Biochemist: The surface in question belongs to 4-cresol dehydrogenase from Comamonas thiooxydans: a patch of helix flanked by loops, covered by a nanobody. Structures and outcomes alike are computed here, not measured. The sequences are numbered straight along each chain, not by an antibody scheme.
Target: MLAAASMFATLLPSSNAQTIDRGRQFYQSVCARCHEAGVGPELRGRGLSEATVSTIARYGGNAMPAFRHSDIDDATLRQLAEFISKSAAPAKK
Starting binder: EVQLVESGGGLVQPGGSLRLSCAASGRTSGLIISGWYRQAPGKGRELVAGILASGTPAGYADSVKGRFTISRDNAKNTLYLQMNSLRPEDTAVYYCAFIDASYDDDGYELYEYWGQGTLVTVSS

In silico complex, binder last:
Amino acid sequence: MLAAASMFATLLPSSNAQTIDRGRQFYQSVCARCHEAGVGPELRGRGLSEATVSTIARYGGNAMPAFRHSDIDDATLRQLAEFISKSAAPAKK
Amino acid sequence: EVQLVESGGGLVQPGGSLRLSCAASGRTSGLIISGWYRQAPGKGRELVAGILASGTPAGYADSVKGRFTISRDNAKNTLYLQMNSLRPEDTAVYYCAFIDASYDDDGYELYEYWGQGTLVTVSS
Repeated sequence: MLAAASMFATLLPSSNAQTIDRGRQFYQSVCARCHEAGVGPELRGRGLSEATVSTIARYGGNAMPAFRHSDIDDATLRQLAEFISKSAAPAKK
Repeated sequence: EVQLVESGGGLVQPGGSLRLSCAASGRTSGLIISGWYRQAPGKGRELVAGILASGTPAGYADSVKGRFTISRDNAKNTLYLQMNSLRPEDTAVYYCAFIDASYDDDGYELYEYWGQGTLVTVSS
């Protein structure tokens, strides 16, 4: 009957790696130090608009520092904004 | 709660001028930034001009620098965008926004308030 077809569904061993989510990496390395440690407002799981995230990150305000292009380029900032906007709330600690 | 009422949009020929107004009612307890955003068809909403709570302009999109001026009248709690030398690519729905953060029992909370938008069309 049916031979066991190899189920190696390496459907995505593409020659180029999947685009690295630099926004998520930036969030975890930089943003979470305050925003998941009780220092800044909780960002994930709130459905914040990407426009809001991008604006605050780029221009700062009050105690939040501005992140210039040398800190985060526009492409990565878009990924950061998307990550925060669509993220589920962080796990409790 | 903050409510935002926008006015001043409309149809204008290239090279013309418009002045948008955004009257805010209510008080923010920790305003971070307010500004004007725009959304053209098929595009995401982008910052056009921002102004910090201090009244200092925070930044302008490169495409509008030298043509648009953001300002705020604190006595009237009103945000303005003076748009000069308008171009067809400035056609979009323009939104004002106030972004606020304040402490409560759960810590520092972020709030965003948006107007409903006003259409600006630049066409000959």
What does the binder face?

Structural biologist: On the target, a helix offers Ala51, Thr52, Thr55, Ile56 and Tyr59. One neighbouring loop runs from Gly40 to Ser49, with Glu42 and Arg46 as its charged members; another holds Gly60, Gly61 and Asn62. The binder meets them with its three CDRs and a few framework residues.

Biochemist: Trial 1 is p.Ile99Thr/p.Tyr108Ile. In the starting design, our first reference, binder Ile99 rests against target Thr52 and Ile56, and Tyr108 against Gly40 and Pro41. Would one anticipate the variant to bind the target less well than the reference?

Structural biologist: Yes, much weaker binding is predicted, so the reference stays. The model settles on no reliable placement, so new contacts can't be read. Thr is smaller and more polar than Ile, which probably suits Ile56 poorly, but the two swaps can't be separated.

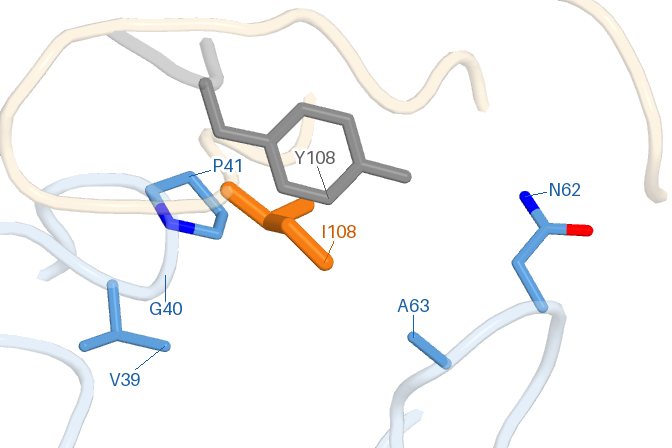
Close-up of p.Tyr108Ile laid onto the earlier design's pose, old side chain gray, new one orange, and target residues, including Gly40 and Pro41, blue. Each close-up shows one of several predicted models, with close polar atoms joined by dashes; the text follows the consensus of the predictions, so the two can differ.

Biochemist: Trial 2 is p.Tyr108Phe/p.Leu110Tyr. Tyr108 touches target Gly40 and Pro41; Leu110 sits against Pro41 and Leu48, and its backbone hydrogen-bonds to Arg46. Is the variant likely to gain or lose affinity?

Structural biologist: Likely to lose affinity, by the prediction; the reference is unchanged. The pose is again too uncertain to give new contacts. Tyr is much bulkier than Leu and may not fit at 110, though losing the Tyr108 hydroxyl could also contribute.

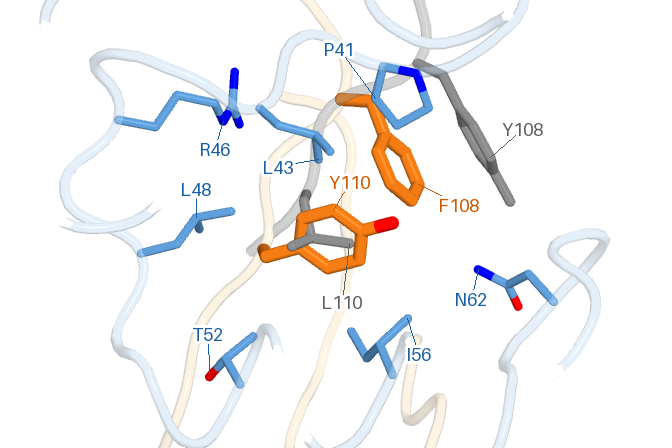
Close-up of p.Tyr108Phe and p.Leu110Tyr beside target Pro41, Arg46 and Leu48.

Biochemist: Trial 3 is p.Ala58Leu/p.Glu112Arg. Ala58 lies against target Tyr59, while the Glu112 side chain hydrogen-bonds to Ser49, including its backbone, and to Thr52. Is binding tightened or loosened?

Structural biologist: Loosened considerably, the model suggests, and the reference holds. No dependable new contacts emerge. Arg reverses the charge at 112 and probably can't replace Glu's hydrogen bonds, but the larger Leu58 may share the blame.

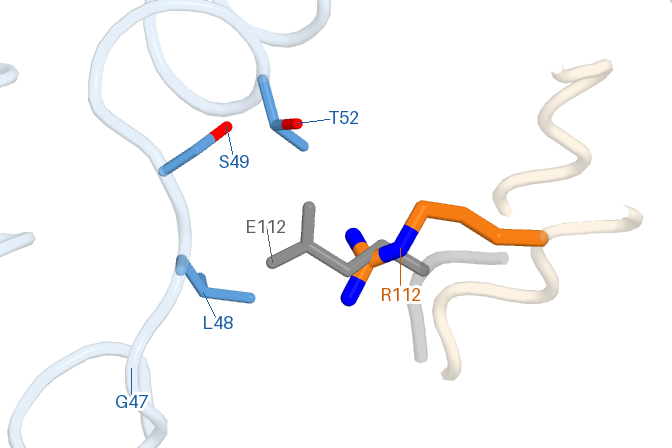
Close-up of p.Glu112Arg near target Ser49 and Thr52.

Biochemist: Trial 4 is p.Ile32Leu/p.Gly59Asn. Ile32 packs against target Ile56 and Gly61; Gly59 only grazes Tyr59. May I ask whether the variant binds less or more avidly than the reference?

Structural biologist: Far less avidly, as predicted, so it isn't carried forward. Its interface can't be modelled with confidence. Asn adds polar bulk where Gly has no side chain, a plausible problem, but Leu32 changed too.

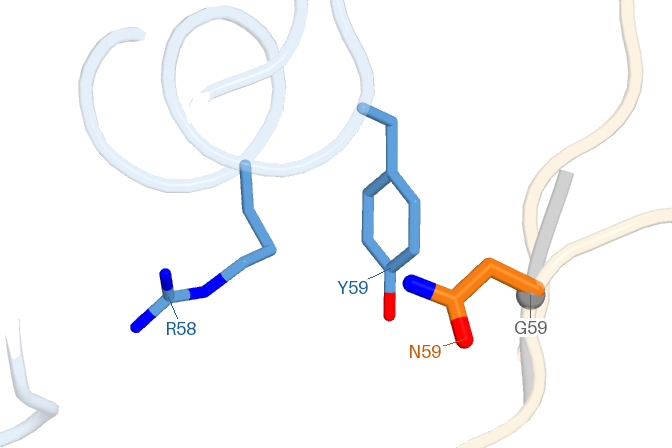
Close-up of p.Gly59Asn laid onto the earlier design's pose, with target Arg58 and Tyr59.

Biochemist: Trial 5 is p.Ile32Val/p.Gly59Lys. The old contacts are the same: Ile32 with target Ile56 and Gly61, Gly59 brushing Tyr59. Could I trouble you to assess whether this makes a better or a worse binder?

Structural biologist: A much worse binder, by prediction; the reference stands. The new contacts remain unresolved. Val is slightly smaller than Ile and may fill the space less well, while Lys59 brings both length and charge. The pair doesn't show which matters more.

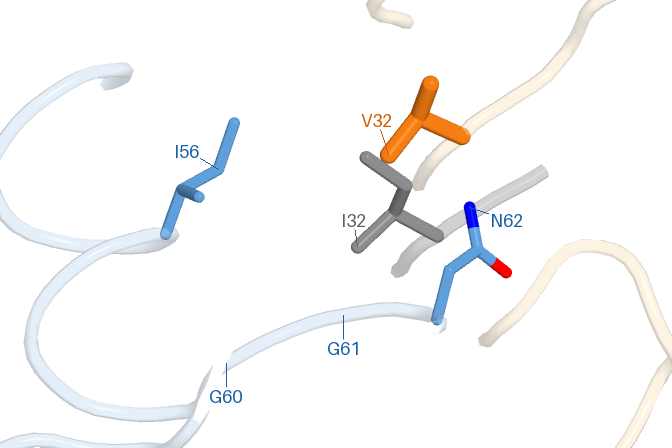
Close-up of p.Ile32Val near target Ile56, Gly61 and Asn62.

Biochemist: Trial 6 is p.Gly30Arg/p.Ile33Arg. Gly30 barely reaches target Asn62, and Ile33 packs against Thr55. Rate it: helps, hurts, or neutral?

Structural biologist: Hurts, according to the prediction, and the reference is kept. No trustworthy pose shows where the Arg side chains go. A long, charged residue at 33 probably fits poorly where a nonpolar one sat, though Arg30 is a second suspect.

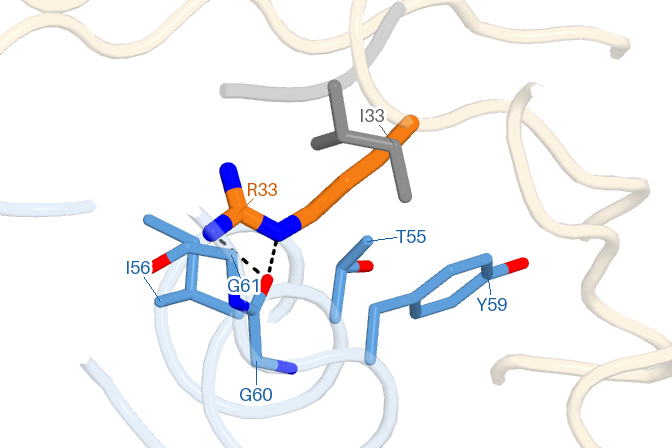
Close-up of p.Ile33Arg near target Thr55, Ile56 and Tyr59.

Biochemist: Trial 7 is p.Ile32Val/p.Ile33Leu. Ile32 touches target Ile56 and Gly61; Ile33 touches Thr55. Would one anticipate weaker binding than the reference's?

Structural biologist: Yes, weaker binding is anticipated from the model, so the reference remains. The new contacts are not clear enough to describe. Both replacements stay nonpolar, so polarity can't be the explanation; small differences in size or shape may be.

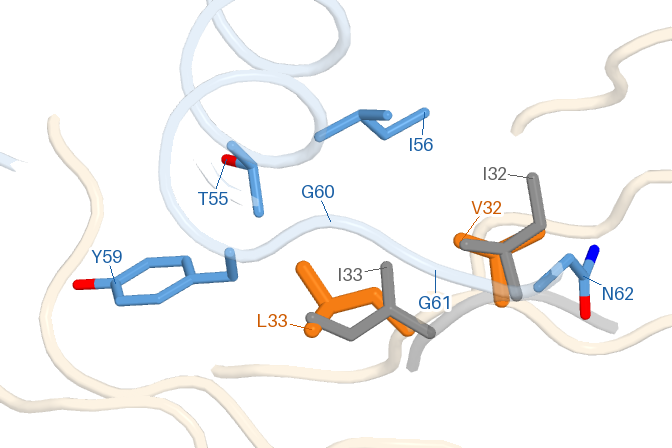
Close-up of p.Ile32Val and p.Ile33Leu beside target Thr55, Ile56 and Gly61.

Biochemist: Trial 8 is p.Ile33Gly/p.Tyr108Ser. Ile33 rests on target Thr55, and Tyr108 on Gly40 and Pro41. Is affinity likely gained or lost?

Structural biologist: Likely lost, and by a wide margin in the prediction; the reference doesn't change. The model offers no firm replacement contacts. Both swaps remove a large side chain, probably leaving less surface to pack against the target.

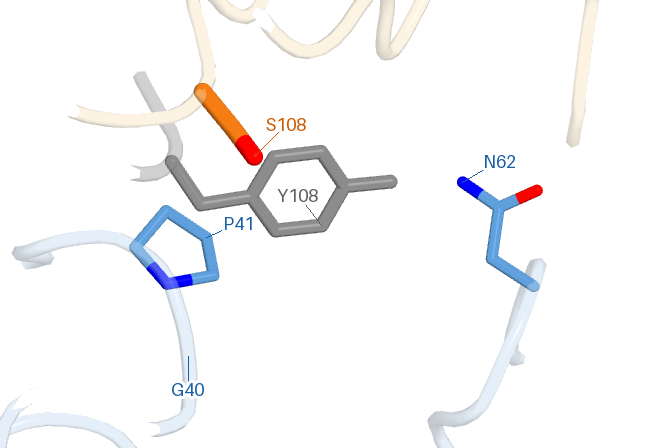
Close-up of p.Tyr108Ser near target Gly40, Pro41 and Asn62.

Biochemist: Trial 9 is p.Gly30Ala/p.Tyr111Ser. Both old residues are marginal: Gly30 skims target Asn62, and Tyr111 skims Arg46. Is binding tightened or loosened?

Structural biologist: Loosened, by the computed ranking, so the reference stays put. The variant's pose is unsettled, and such slight starting contacts don't explain the loss.

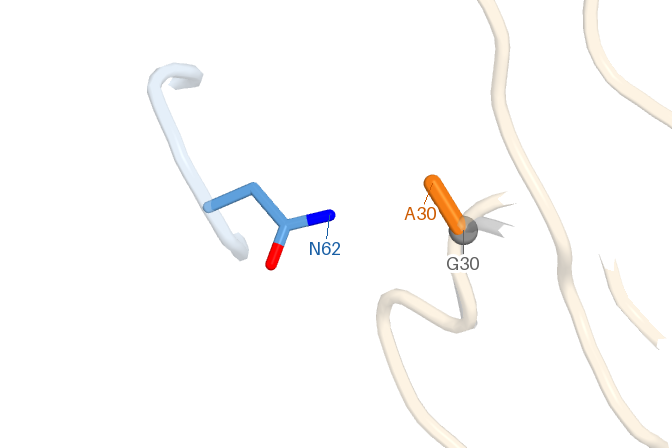
Close-up of p.Gly30Ala laid onto the earlier design's pose, with target Asn62.

Biochemist: Trial 10 is p.Gly107Ser/p.Glu109His. Gly107 has no steady contact with the target, while Glu109 forms a salt bridge with Arg46. Does the variant bind less or more avidly than the reference?

Structural biologist: More avidly, by prediction, and it becomes the new reference. His109 packs against target Glu42 and Arg46 and hydrogen-bonds to Arg46. Ser107 just reaches Glu42, and the unchanged Leu110 now also meets Leu43. Removing Glu109's negative charge may ease repulsion from Glu42, enough to offset the lost salt bridge. Ser107's share is unknown.

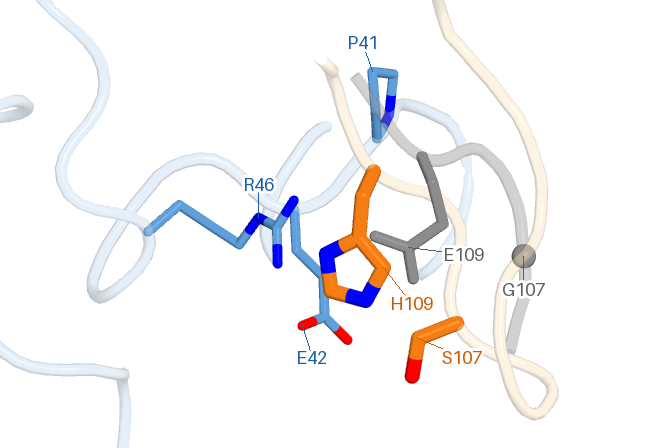
Close-up of p.Gly107Ser and p.Glu109His near target Pro41, Glu42 and Arg46.

Biochemist: Trial 11, on that new reference, is p.Leu31Lys/p.Ile32Asn. Leu31 makes a backbone hydrogen bond to target Asn62, and Ile32 packs against Ile56 and Gly61. Is this a better or a worse binder?

Structural biologist: A far worse one, the prediction says; the trial 10 design remains the reference. Its new contacts can't be assigned reliably. Polar Asn probably makes a poor partner for Ile56, though Lys31 may add to the damage.

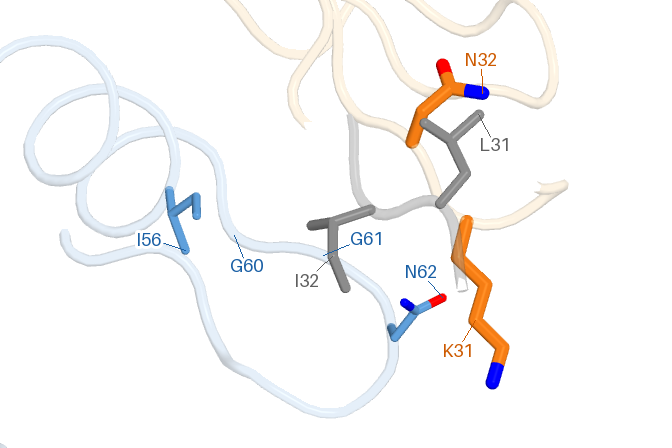
Close-up of p.Leu31Lys and p.Ile32Asn near target Ile56, Gly61 and Asn62.

Biochemist: Trial 12 is p.Ile99Met/p.Ser107Tyr. Ile99 sits against target Thr52 and Ile56; Ser107 makes only slight contact with Glu42. Helps, hurts, or neutral?

Structural biologist: Hurts badly, in the model's estimate, and the reference is retained. Neither new side chain has a dependable placement. Met is nonpolar like Ile, so lost greasiness isn't the issue; the much larger Tyr107 may be, but the pair leaves that open.

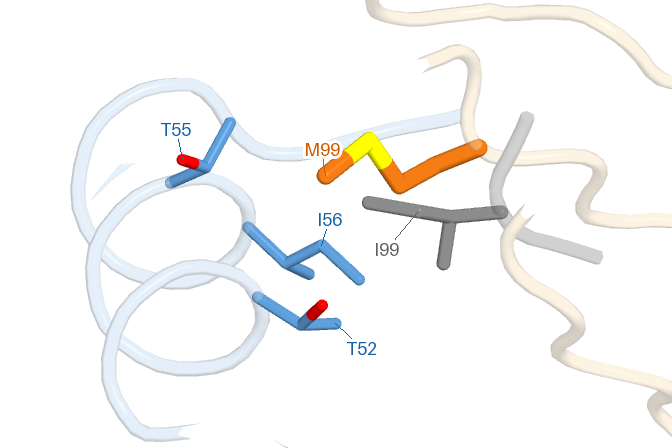
Close-up of p.Ile99Met near target Thr52, Thr55 and Ile56.

Biochemist: Trial 13 is p.Leu52Phe/p.Ser107Trp. Leu52 lightly touches target Tyr59, Gly60 and Gly61, and Ser107 lightly touches Glu42. Would one anticipate weaker binding than the reference's?

Structural biologist: Yes, much weaker binding is predicted; the reference stays. Here the new contacts are visible. Phe52 packs against target Tyr59, and Trp107 skims Glu42 and Arg46. Elsewhere, Ile33 gains Tyr59, Ile99 gains Thr55, and Tyr108 hydrogen-bonds to Asn62. Against that, Leu31 loses its backbone hydrogen bond to Asn62, Leu47 its packing on Thr55, and Tyr108 its packing on Gly40. With gains and losses so mixed, the contacts don't account for so large a drop.

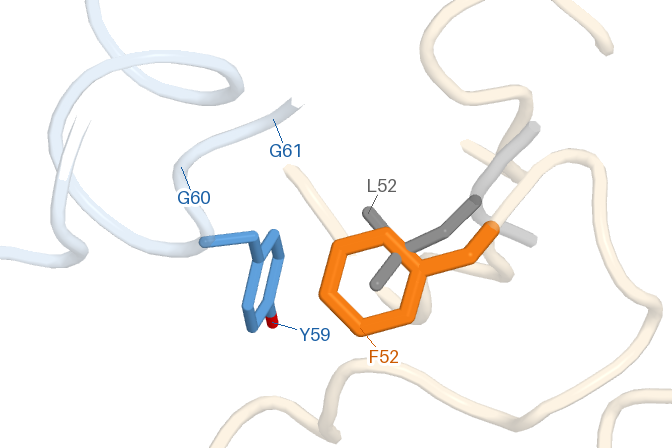
Close-up of p.Leu52Phe near target Tyr59, Gly60 and Gly61.

Biochemist: Trial 14 is p.Ala58Ser/p.Ile99Glu. Ala58 lies on target Tyr59, and Ile99 on Thr52 and Ile56. Is the variant likely to gain or lose affinity?

Structural biologist: Likely to lose a great deal, by prediction, leaving the reference in place. There is no reliable view of the new contacts. A charged Glu probably sits badly beside nonpolar Ile56; Ser58 is a milder change, but can't be cleared.

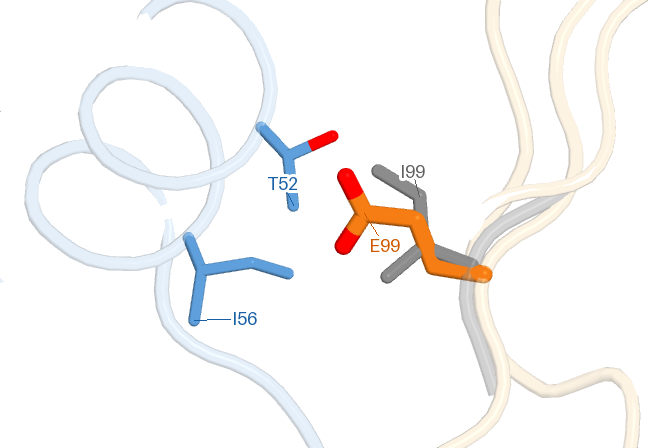
Close-up of p.Ile99Glu laid onto the earlier design's pose, with target Thr52 and Ile56.

Biochemist: Trial 15 is p.Gly59Asn/p.Leu110Ile. Gly59 brushes target Tyr59, while Leu110 packs against Pro41, Leu43 and Leu48. Tightened or loosened?

Structural biologist: Loosened strongly, as modelled, so the reference persists. The new arrangement is unresolved. Ile keeps Leu's greasiness but branches differently, which may spoil the fit at 110. Asn59 is an equally open explanation.

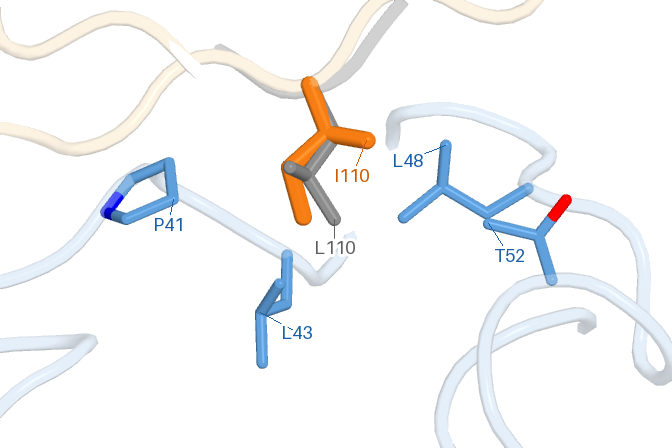
Close-up of p.Leu110Ile laid onto the earlier design's pose, with target Pro41, Leu43 and Leu48.

Biochemist: Trial 16 is p.Asp100Phe/p.His109Tyr. Asp100 has no steady target contact; His109 packs against target Glu42 and Arg46 and hydrogen-bonds to Arg46. Less or more avidly than the reference?

Structural biologist: Far more avidly, by prediction, and this design takes over as the reference. Tyr109 keeps the packing on Glu42 and Arg46 without the hydrogen bond. Trp114 gains contact with Ala51, while Leu31 loses its backbone hydrogen bond to Asn62. Tyr's larger aromatic ring may pack better on Arg46, but Phe100, still without steady target contact, could contribute indirectly.

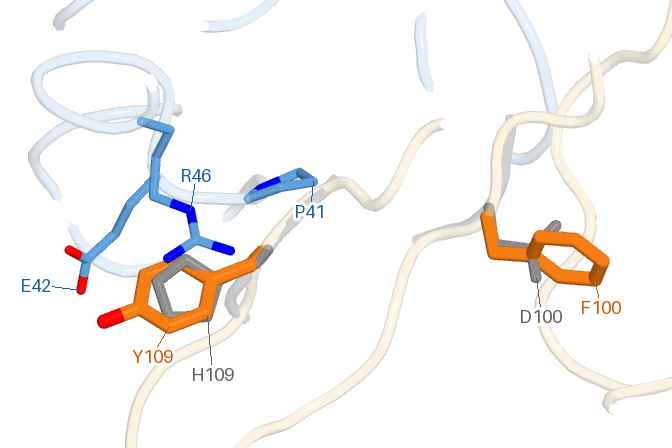
Close-up of p.Asp100Phe and p.His109Tyr near target Pro41, Glu42 and Arg46.

Biochemist: Trial 17, on the trial 16 design, is p.Ile33Leu/p.Ile99Val. Ile33 packs against target Thr55 and Ile99 against Thr52. Better or worse binder?

Structural biologist: Neither; predicted binding stays comparable, and the reference is kept. Leu33 holds Thr55, and Val99 touches Thr52 and Ile56. Glu112 also packs on Ser49, while Leu110 loses Ile56. All the replacements are nonpolar, which probably preserves the character of the contact.

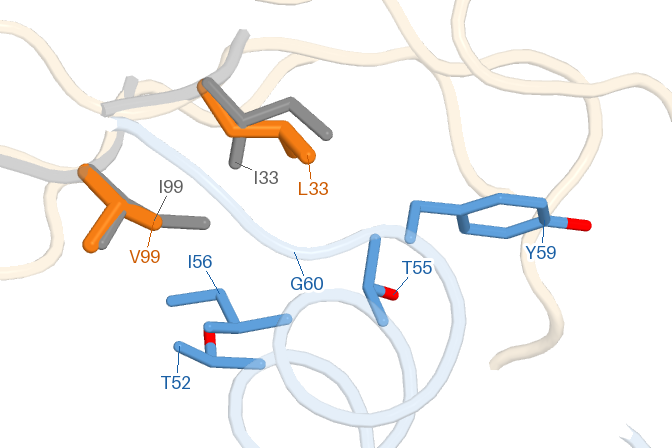
Close-up of p.Ile33Leu and p.Ile99Val near target Thr52, Thr55 and Ile56.

Biochemist: Trial 18 is p.Ile33Leu/p.Pro57Ile. Ile33 again faces target Thr55; Pro57 has no steady target contact. Helps, hurts, or neutral?

Structural biologist: Neutral, by prediction, so the reference is not replaced. Leu33 stays on Thr55, Ile57 finds no steady contact, and Leu110 gives up Ile56. Leu probably serves about as well as Ile against Thr55.

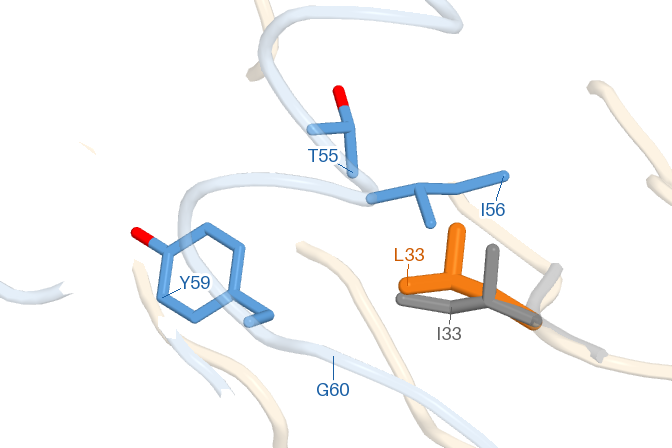
Close-up of p.Ile33Leu near target Thr55, Ile56 and Tyr59.

Biochemist: Which design ends up best?

Structural biologist: The trial 16 design, predicted to bind far better than the start, with moderate confidence in its interface. It carries p.Asp100Phe/p.Gly107Ser/p.Glu109Tyr.
Final binder: EVQLVESGGGLVQPGGSLRLSCAASGRTSGLIISGWYRQAPGKGRELVAGILASGTPAGYADSVKGRFTISRDNAKNTLYLQMNSLRPEDTAVYYCAFIFASYDDDSYYLYEYWGQGTLVTVSS

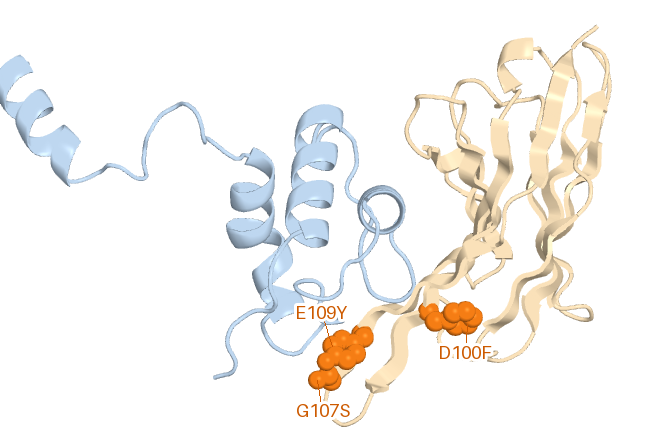
The whole final complex, target pale blue and binder pale orange, with the side chains that differ from the start as orange spheres.

Biochemist: So what does this target want from a binder?

Structural biologist: The predictions favor a nonpolar core on the helix. Ile32, Ile33 and Ile99 supply it, near target Thr52, Thr55 and Ile56. Position 33 accepts Leu in the final background, and 99 appears to accept Val. Position 32 looks stricter: every trial that changes it loses, though always alongside another swap. Polar or charged replacements at these three positions are best avoided.

Around the Gly40 to Ser49 loop, the predictions favor Tyr at 108, Leu at 110 and Glu at 112, whose side chain hydrogen-bonds to Ser49 and Thr52. At 109, beside Glu42 and Arg46, they favor His over Glu and then Tyr over His, though each step comes with a partner swap. Small Ser is tolerated at 107, while both trials with a large aromatic there fare far worse.

Near target Tyr59, keeping Ala58 and Gly59 is the cautious choice, since every paired trial that alters either one loses. Framework residues Tyr37 and Leu47 also touch the helix and go untested. Most of these lessons rest on paired swaps, so single changes would be the way to sharpen them.